The target was a SnoaL-like domain protein from Microbacterium. Its binding site spanned several strands, the adjoining loops and part of a helix.

Target sequence: MTEVQNTTVKNALDRLAALDEEGFLDAFSPSGFVDDWGSIYRGRAEIDAWSSRELIGARGVLAITRVDEGATAPESGQELVVVTGDWRSSFANGPSRFEFLVVDGVISSMTIRAA

Starting minibinder, 94 residues: SKKRRRVALEIMDRLRKFFLMLQAWKPTKEERKEEVQELHNALKDYIKDNLPKKDHEVSIKVVEEVLEVIEEGDVEKFKKAHAEKKAALLKALQ

Predicted structure:
């Protein structure tokens, strides 16, 4: 399955595909973070700077090959959305796994690893 | 300066992440060579866009030296080279 059903994650990925940095950042909670291969960027300012260097500013494109949703939706009301695809950017290219934790309709964390 | 230090740290962090990606993806010899060339080009552009001209040669040399070690694939050699080159770059750009 390659279509994201979670509307928060779908919107964030649409903003990423449009290279819309402010729209992408708006999807995160104020205390949300990115974990990029062990580097933690917390809050809008840090995520913005990182994205300008390595994500949207690197003109990154994720060609989605698999979507896994709801597999670990605990009683806490959280939803885990895992998007796997072929990542291409000016820095790195390879099969990548983007794990989104969504809480109350906003992204609490986005974790990037190998697929 | 603070900006030059920040740029140096970002260069070295990207090299660290790149090594981890290669260890995980296990590309073929040809794919590895292509990925190394792409990062080399991207980091040269990053250096040119974010550092004054006086810093370009030393920064590019550090990138090239670390990429050479990355291409060898030895974890302990990489850890040592990355730490040594990070310290050298920060000193050069202070």
């Amino acid at each position: 399955m390659t279509e994201v059903q979670n509307t928060t994650v779908k919107n964030a990925l649409d903003r990423l595909a449009a290279l819309d940095e402010e729209g992408f950042l708006d999807a995160f909670s104020p205390s949300g973070f990115v974990d990029d291969w062990g580097s933690i960027y917390r809050g809008r300012a840090e995520i913005d700077a990182w994205s300008s260097r390595e994500l949207i500013g690197a003109r990154g494109v994720l060609a989605i090959t698999r979507v896994d949703e709801g597999a670990t939706a605990p009683e806490s009301g959280q939803e885990l959305v895992v998007v796997t695809g072929d990542w291409r950017s000016s820095f790195a290219n390879g099969p990548s796994r983007f794990e989104f934790l969504v809480v109350d309709g906003v992204i609490s964390s986005m974790t990037i690893r190998a697929a | 300066s603070k900006k030059r230090r920040r740029v140096a740290l970002e260069i070295m962090d990207r090299l660290r992440k790149f090594f981890l990606m290669l260890q995980a993806w296990k590309p073929t010899k040809e794919e590895r060579k292509e990925e190394v060339q792409e990062l080399h080009n991207a980091l040269k552009d990053y250096i040119k866009d974010n550092l004054p001209k006086k810093d370009h040669e030393v920064s590019i040399k550090v990138v090239e030296e670390v990429l050479e070690v990355i291409e060898e694939g030895d974890v302990e050699k990489f850890k040592k080279a990355h730490a040594e080159k990070k310290a050298a770059l920060l000193k050069a750009l202070q």

At the start, the binder's first helix lay against target D36, W37, S39, R53 and E54 and reached the segment from F91 to P95. Its second helix met target R53, F91 and N93. All structures and outcomes described here were computed, and none was measured in the laboratory.

The first design, K17W, was strongly disfavored by the calculation. On the first helix, the lysine had formed salt bridges with target D36 and E54 and rested against W37. With tryptophan, the binder could not be placed reliably, suggesting that a bulky neutral ring was a poor match for the two carboxylates.

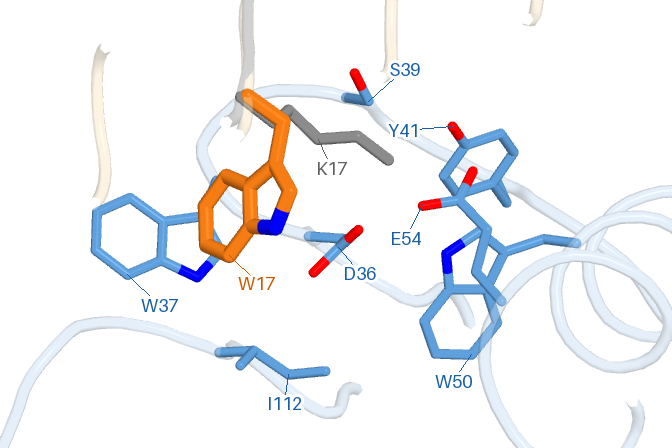
K17W laid onto the earlier pose near target D36, W37 and E54, with the old side chain gray, the new one orange and target residues blue. In every panel, a dashed line is a polar contact in that particular model; the text follows the consensus of the predictions, so the two can differ.

With E35N, on the second helix, predicted affinity increased greatly. The glutamate had only grazed target N93, whereas asparagine hydrogen-bonded to both its backbone and its side chain. An amide can donate hydrogen bonds as well as accept them, which probably suited this partner. The mutation was carried forward.

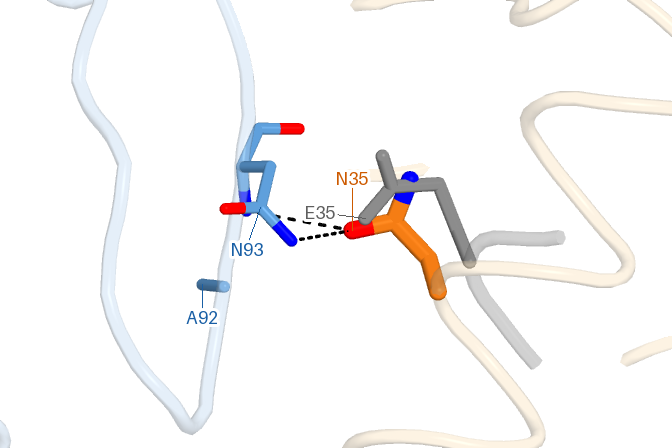
E35N beside target A92 and N93.

R16N gave a poorer predicted binder than the best design so far. From the first helix, arginine had hydrogen-bonded to target S39 and the backbone of W37. Asparagine, presumably too short to span the gap, made no lasting contact.

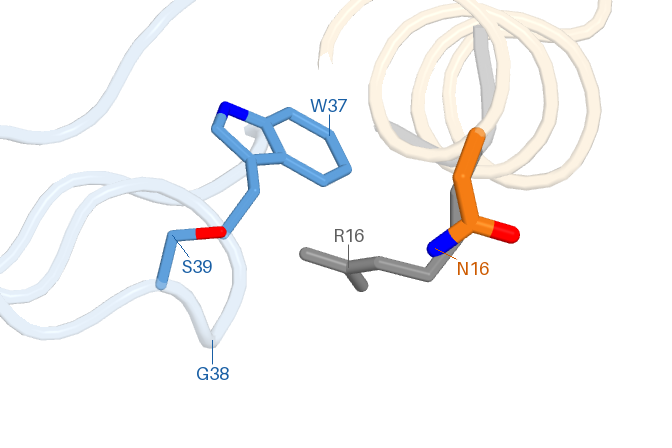
R16N with target W37, G38 and S39.

Predicted affinity decreased sharply with K17Q. The lysine had paired with target D36 and E54 and, in this background, also hydrogen-bonded to Y41. Glutamine is polar and fairly long but uncharged, and it left the binding mode uncertain, which pointed to a need for positive charge.

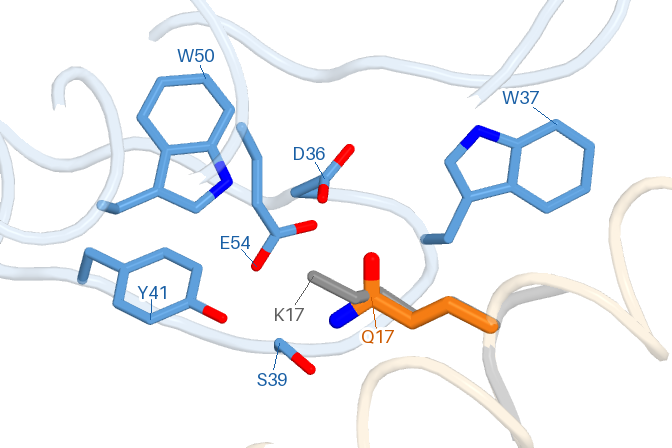
K17Q superimposed on the earlier pose, near target D36, Y41 and E54.

The calculation strongly favored L39A, on the second helix. Alanine still touched target F91, as leucine had, but new contacts appeared around it: binder F18 met target F91 and A92, and binder L43 also reached F91. The smaller side chain may have let the target's ring settle between the two helices. This became the best design so far, carrying E35N+L39A.

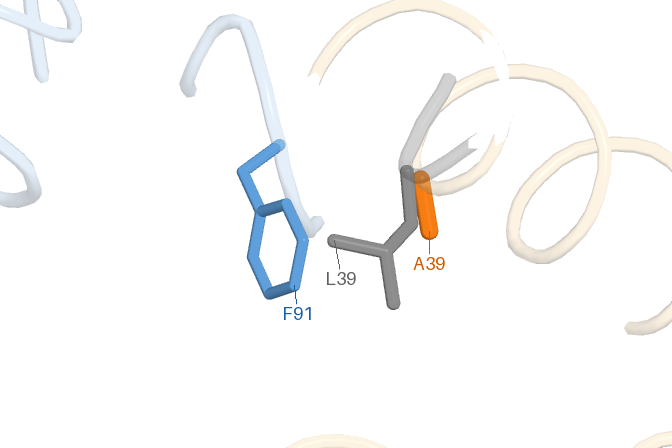
L39A next to target F91.

W25F, on the first helix, decreased predicted affinity. Tryptophan had lain along target A92 to P95 and hydrogen-bonded to the P95 backbone. Phenylalanine kept most of that packing and touched target W37 and A114, but lost A92 and the hydrogen bond. Its lack of an indole NH was a plausible cause.

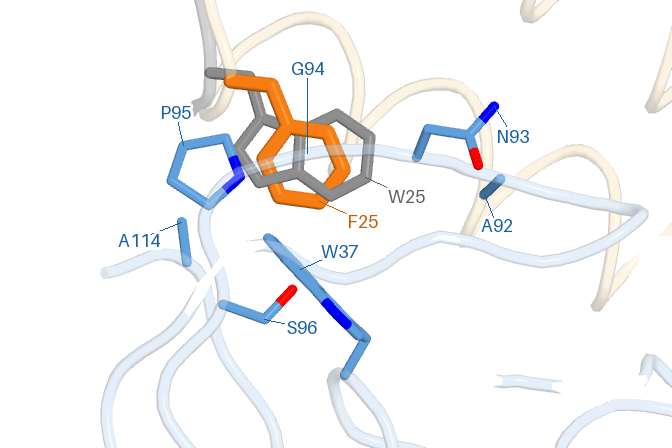
W25F among target W37, A92 to S96, and A114.

K17S produced a much poorer predicted binder. No dependable arrangement of the complex emerged, probably because serine had neither the reach nor the charge to replace the lysine's salt bridges with target D36 and E54.

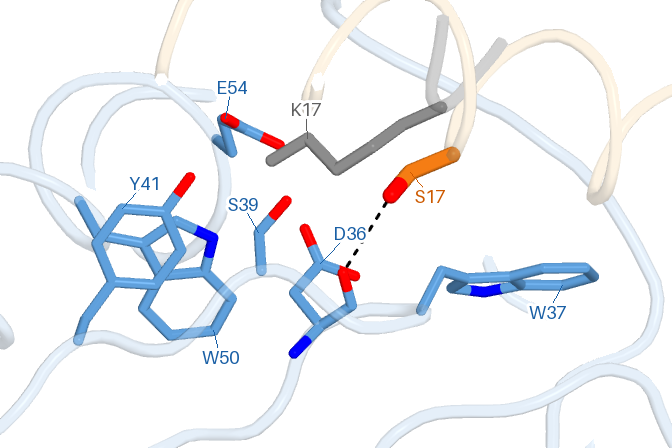
K17S with target D36, W37, Y41 and E54.

F18N, on the first helix, was heavily disfavored in the calculation. Asparagine stayed against target F91 but gave up the phenylalanine's contact with A92. Binder M21 gained contacts with target A92 and N93, while binder K17, A24 and W25 lost theirs with target Y41, W37 and A92, respectively. The large nonpolar ring thus seemed to help seat the whole helix.

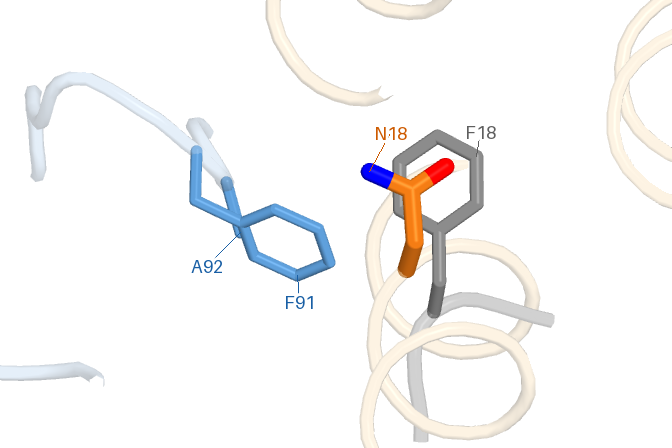
F18N beside target F91 and A92.

Predicted affinity fell with R14V, also on the first helix. Like arginine, valine touched target E54 and F91, but binder F18 and A39 both lost their packing against F91. A short, branched side chain may have supported this cluster less well, even though binder E10 no longer sat near the like charge of target E54.

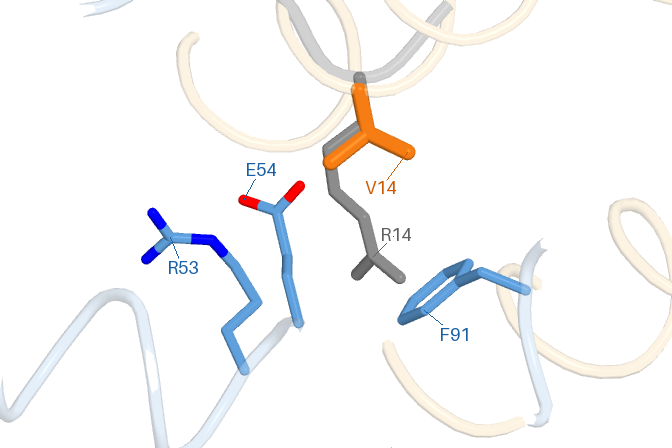
R14V with target R53, E54 and F91.

R14K was also a poorer predicted binder. Lysine formed a salt bridge with target E54 but no longer lay against F91, and binder N35 lost its hydrogen bond to the target N93 backbone. Positive charge alone was apparently insufficient here.

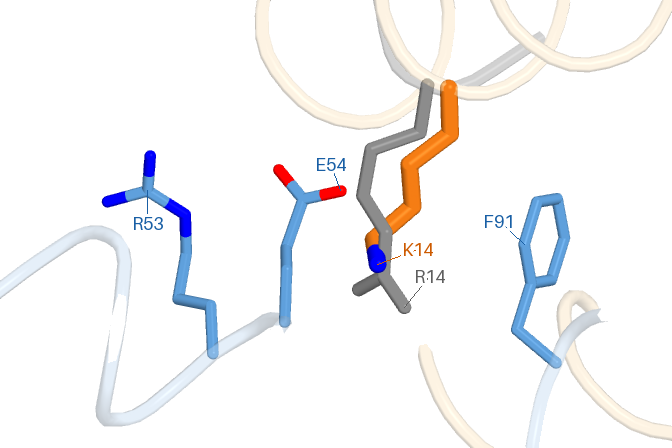
R14K near target R53, E54 and F91.

W25Y caused a large decrease in predicted affinity. Tyrosine packed much as phenylalanine had and likewise lacked the bond to the target P95 backbone, hydrogen-bonding to S96 instead. Both results suggested a preference for the shape and donor position of the indole, although the contacts did not explain why tyrosine cost more.

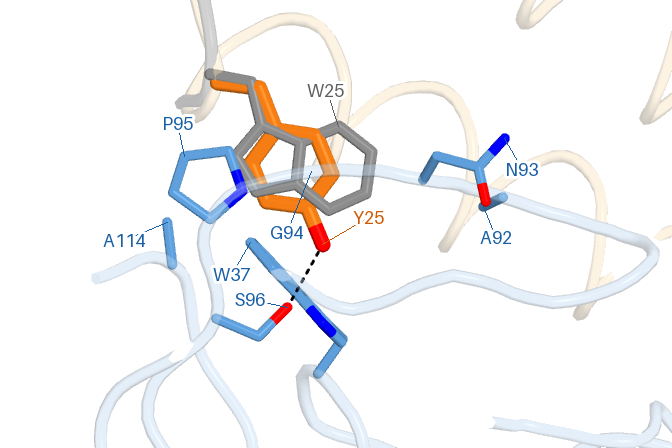
W25Y among target W37, P95, S96 and A114.

R14M left predicted affinity essentially unchanged. Methionine preserved the arginine's contacts with target E54 and F91 and added one with R53. Taken with valine and lysine, this implied that a long side chain lying against F91 mattered more than charge. Arginine was retained.

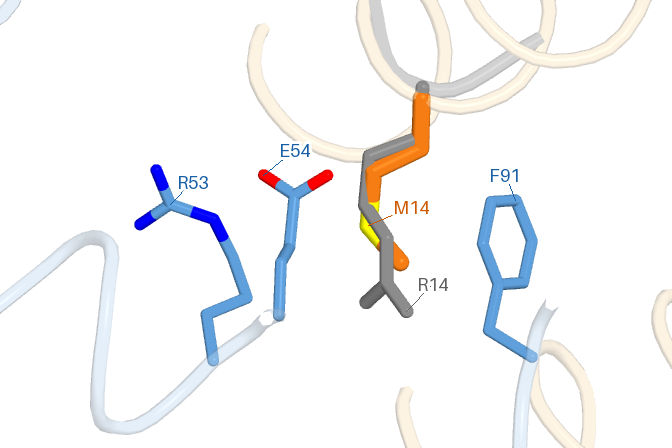
R14M alongside target R53, E54 and F91.

The calculation strongly disfavored K17N. In place of the lysine's network with target D36, Y41 and E54, there was no well-defined interface. As with glutamine, a neutral amide appeared unable to stand in for a cation at this acidic patch.

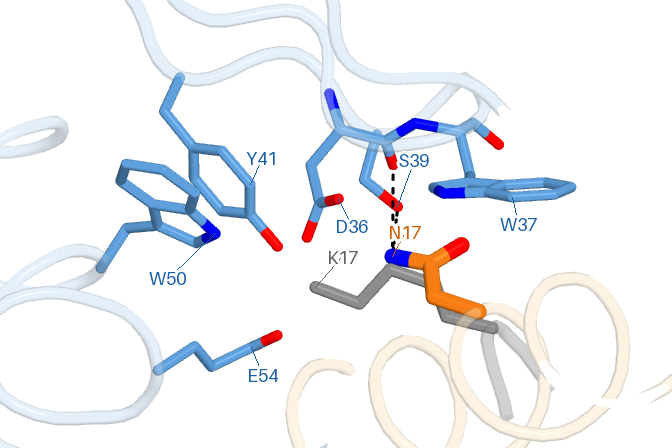
K17N near target D36, W37, Y41 and E54.

E38L, on the second helix, gave a better predicted binder. The glutamate's hydrogen bond to target N93 was exchanged for leucine packing along the target loop at S90, F91 and A92. Covering this loop with a nonpolar side chain was probably worth more than the polar bond. The mutation joined E35N+L39A in the best design so far.

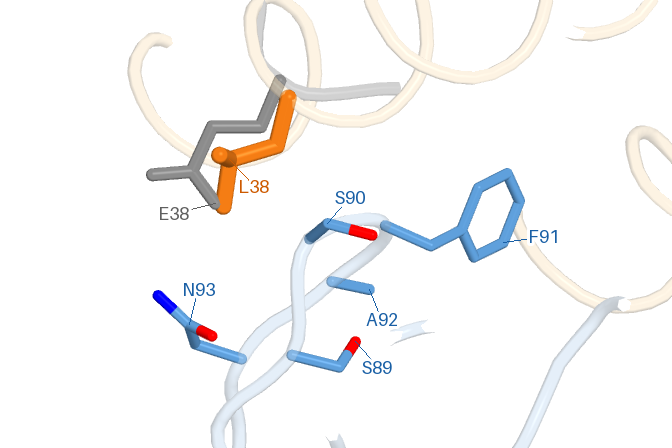
E38L beside target S89 to N93.

L43F made no appreciable difference to predicted affinity. From the second helix, either side chain rested against target F91, so the position seemed to tolerate a larger hydrophobic group. Binder L38 lost its contact with target A92, while binder E10 was no longer close to the like-charged target E54. Leucine was kept.

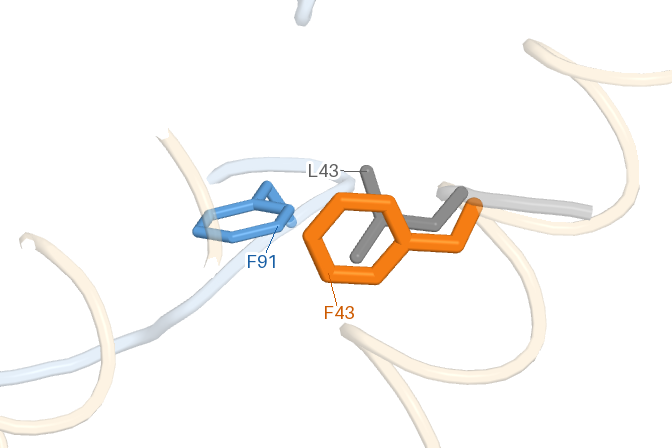
L43F next to target F91.

With N35F, predicted affinity decreased. The asparagine's hydrogen bond to the target N93 backbone gave way to a glancing contact, as expected of a ring without polar groups. Binder R14 also lost a salt bridge with target E54, and binder F18 and W25 parted from target A92 and A114, respectively.

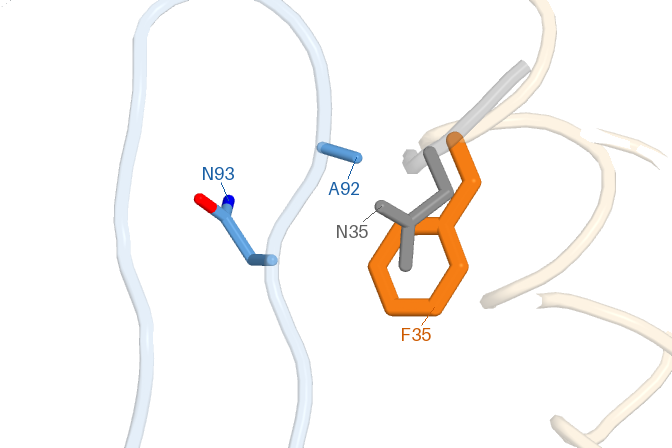
N35F with target A92 and N93.

L43R was disfavored by the calculation. Arginine only brushed target F91, where leucine had packed, and binder F18 and A39 lost their packing against that ring too. Since phenylalanine had been tolerated, the likely problem was a charge within a nonpolar cluster.

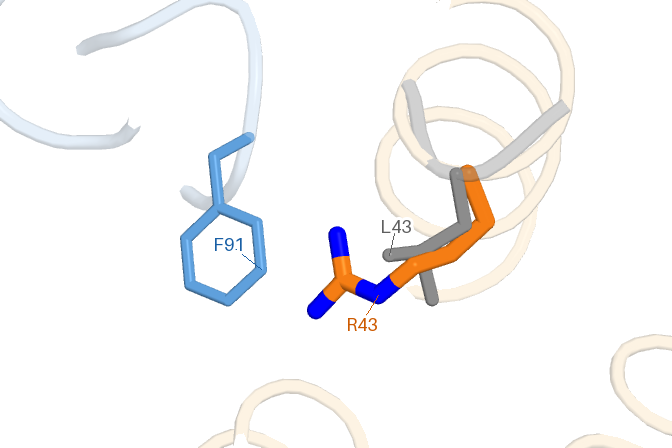
L43R beside target F91.

Predicted affinity stayed about the same with K17R. Arginine maintained the salt bridges to target D36 and E54, the packing against W37 and the hydrogen bond to Y41. It added a bond to target S39, while binder R16 lost its bond to the target W37 backbone. Either long cation therefore seemed to serve, and lysine remained in place.

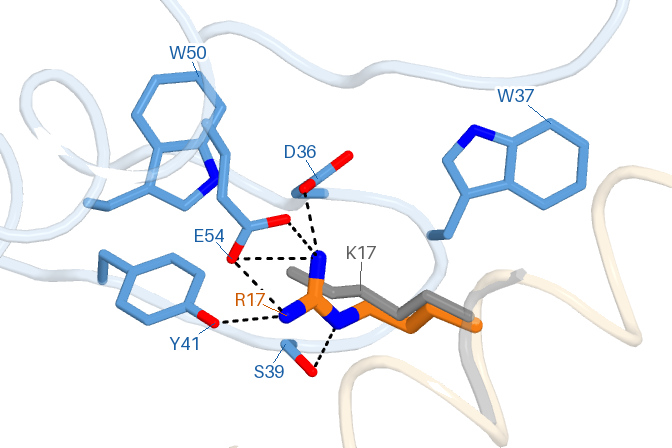
K17R among target D36, W37, S39, Y41 and E54.

The best design overall was E35N+E38L+L39A, a far better predicted binder than the start. Its interface was modelled with confidence and included a hydrogen bond between the backbones of binder A39 and target F91.

Final sequence: SKKRRRVALEIMDRLRKFFLMLQAWKPTKEERKENVQLAHNALKDYIKDNLPKKDHEVSIKVVEEVLEVIEEGDVEKFKKAHAEKKAALLKALQ

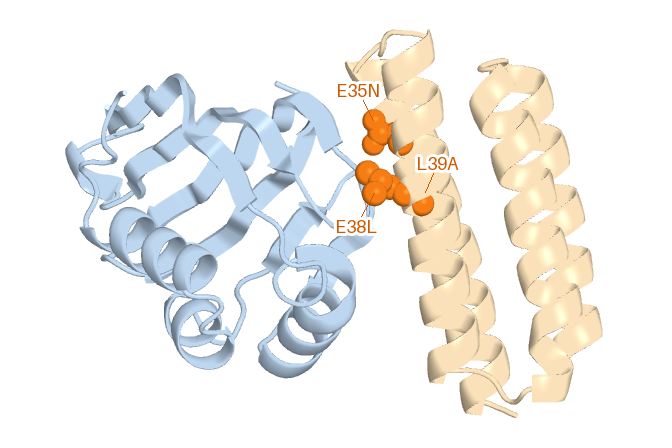
The final complex, with the target pale blue, the binder pale orange and the side chains of E35N+E38L+L39A as orange spheres.

On the binder's first helix, the predictions favored lysine or arginine at position 17, facing target D36 and E54; every neutral replacement tried was severely penalized. They also favored arginine at 16 to reach target W37 and S39, and tryptophan at 25 to bond with the target P95 backbone. On the second helix, they preferred asparagine at 35, which bonded to the target N93 backbone, over glutamate or phenylalanine.

Around target F91, the predictions favored a largely nonpolar cradle built from both helices: phenylalanine at 18, leucine at 38, a small alanine at 39, leucine or phenylalanine at 43, and arginine or methionine at 14. The choices to avoid were leucine's bulk at 39, polar or charged groups at 18, 38 and 43, valine or lysine at 14, a short side chain at 16, a smaller aromatic ring at 25 and loss of the positive charge at 17.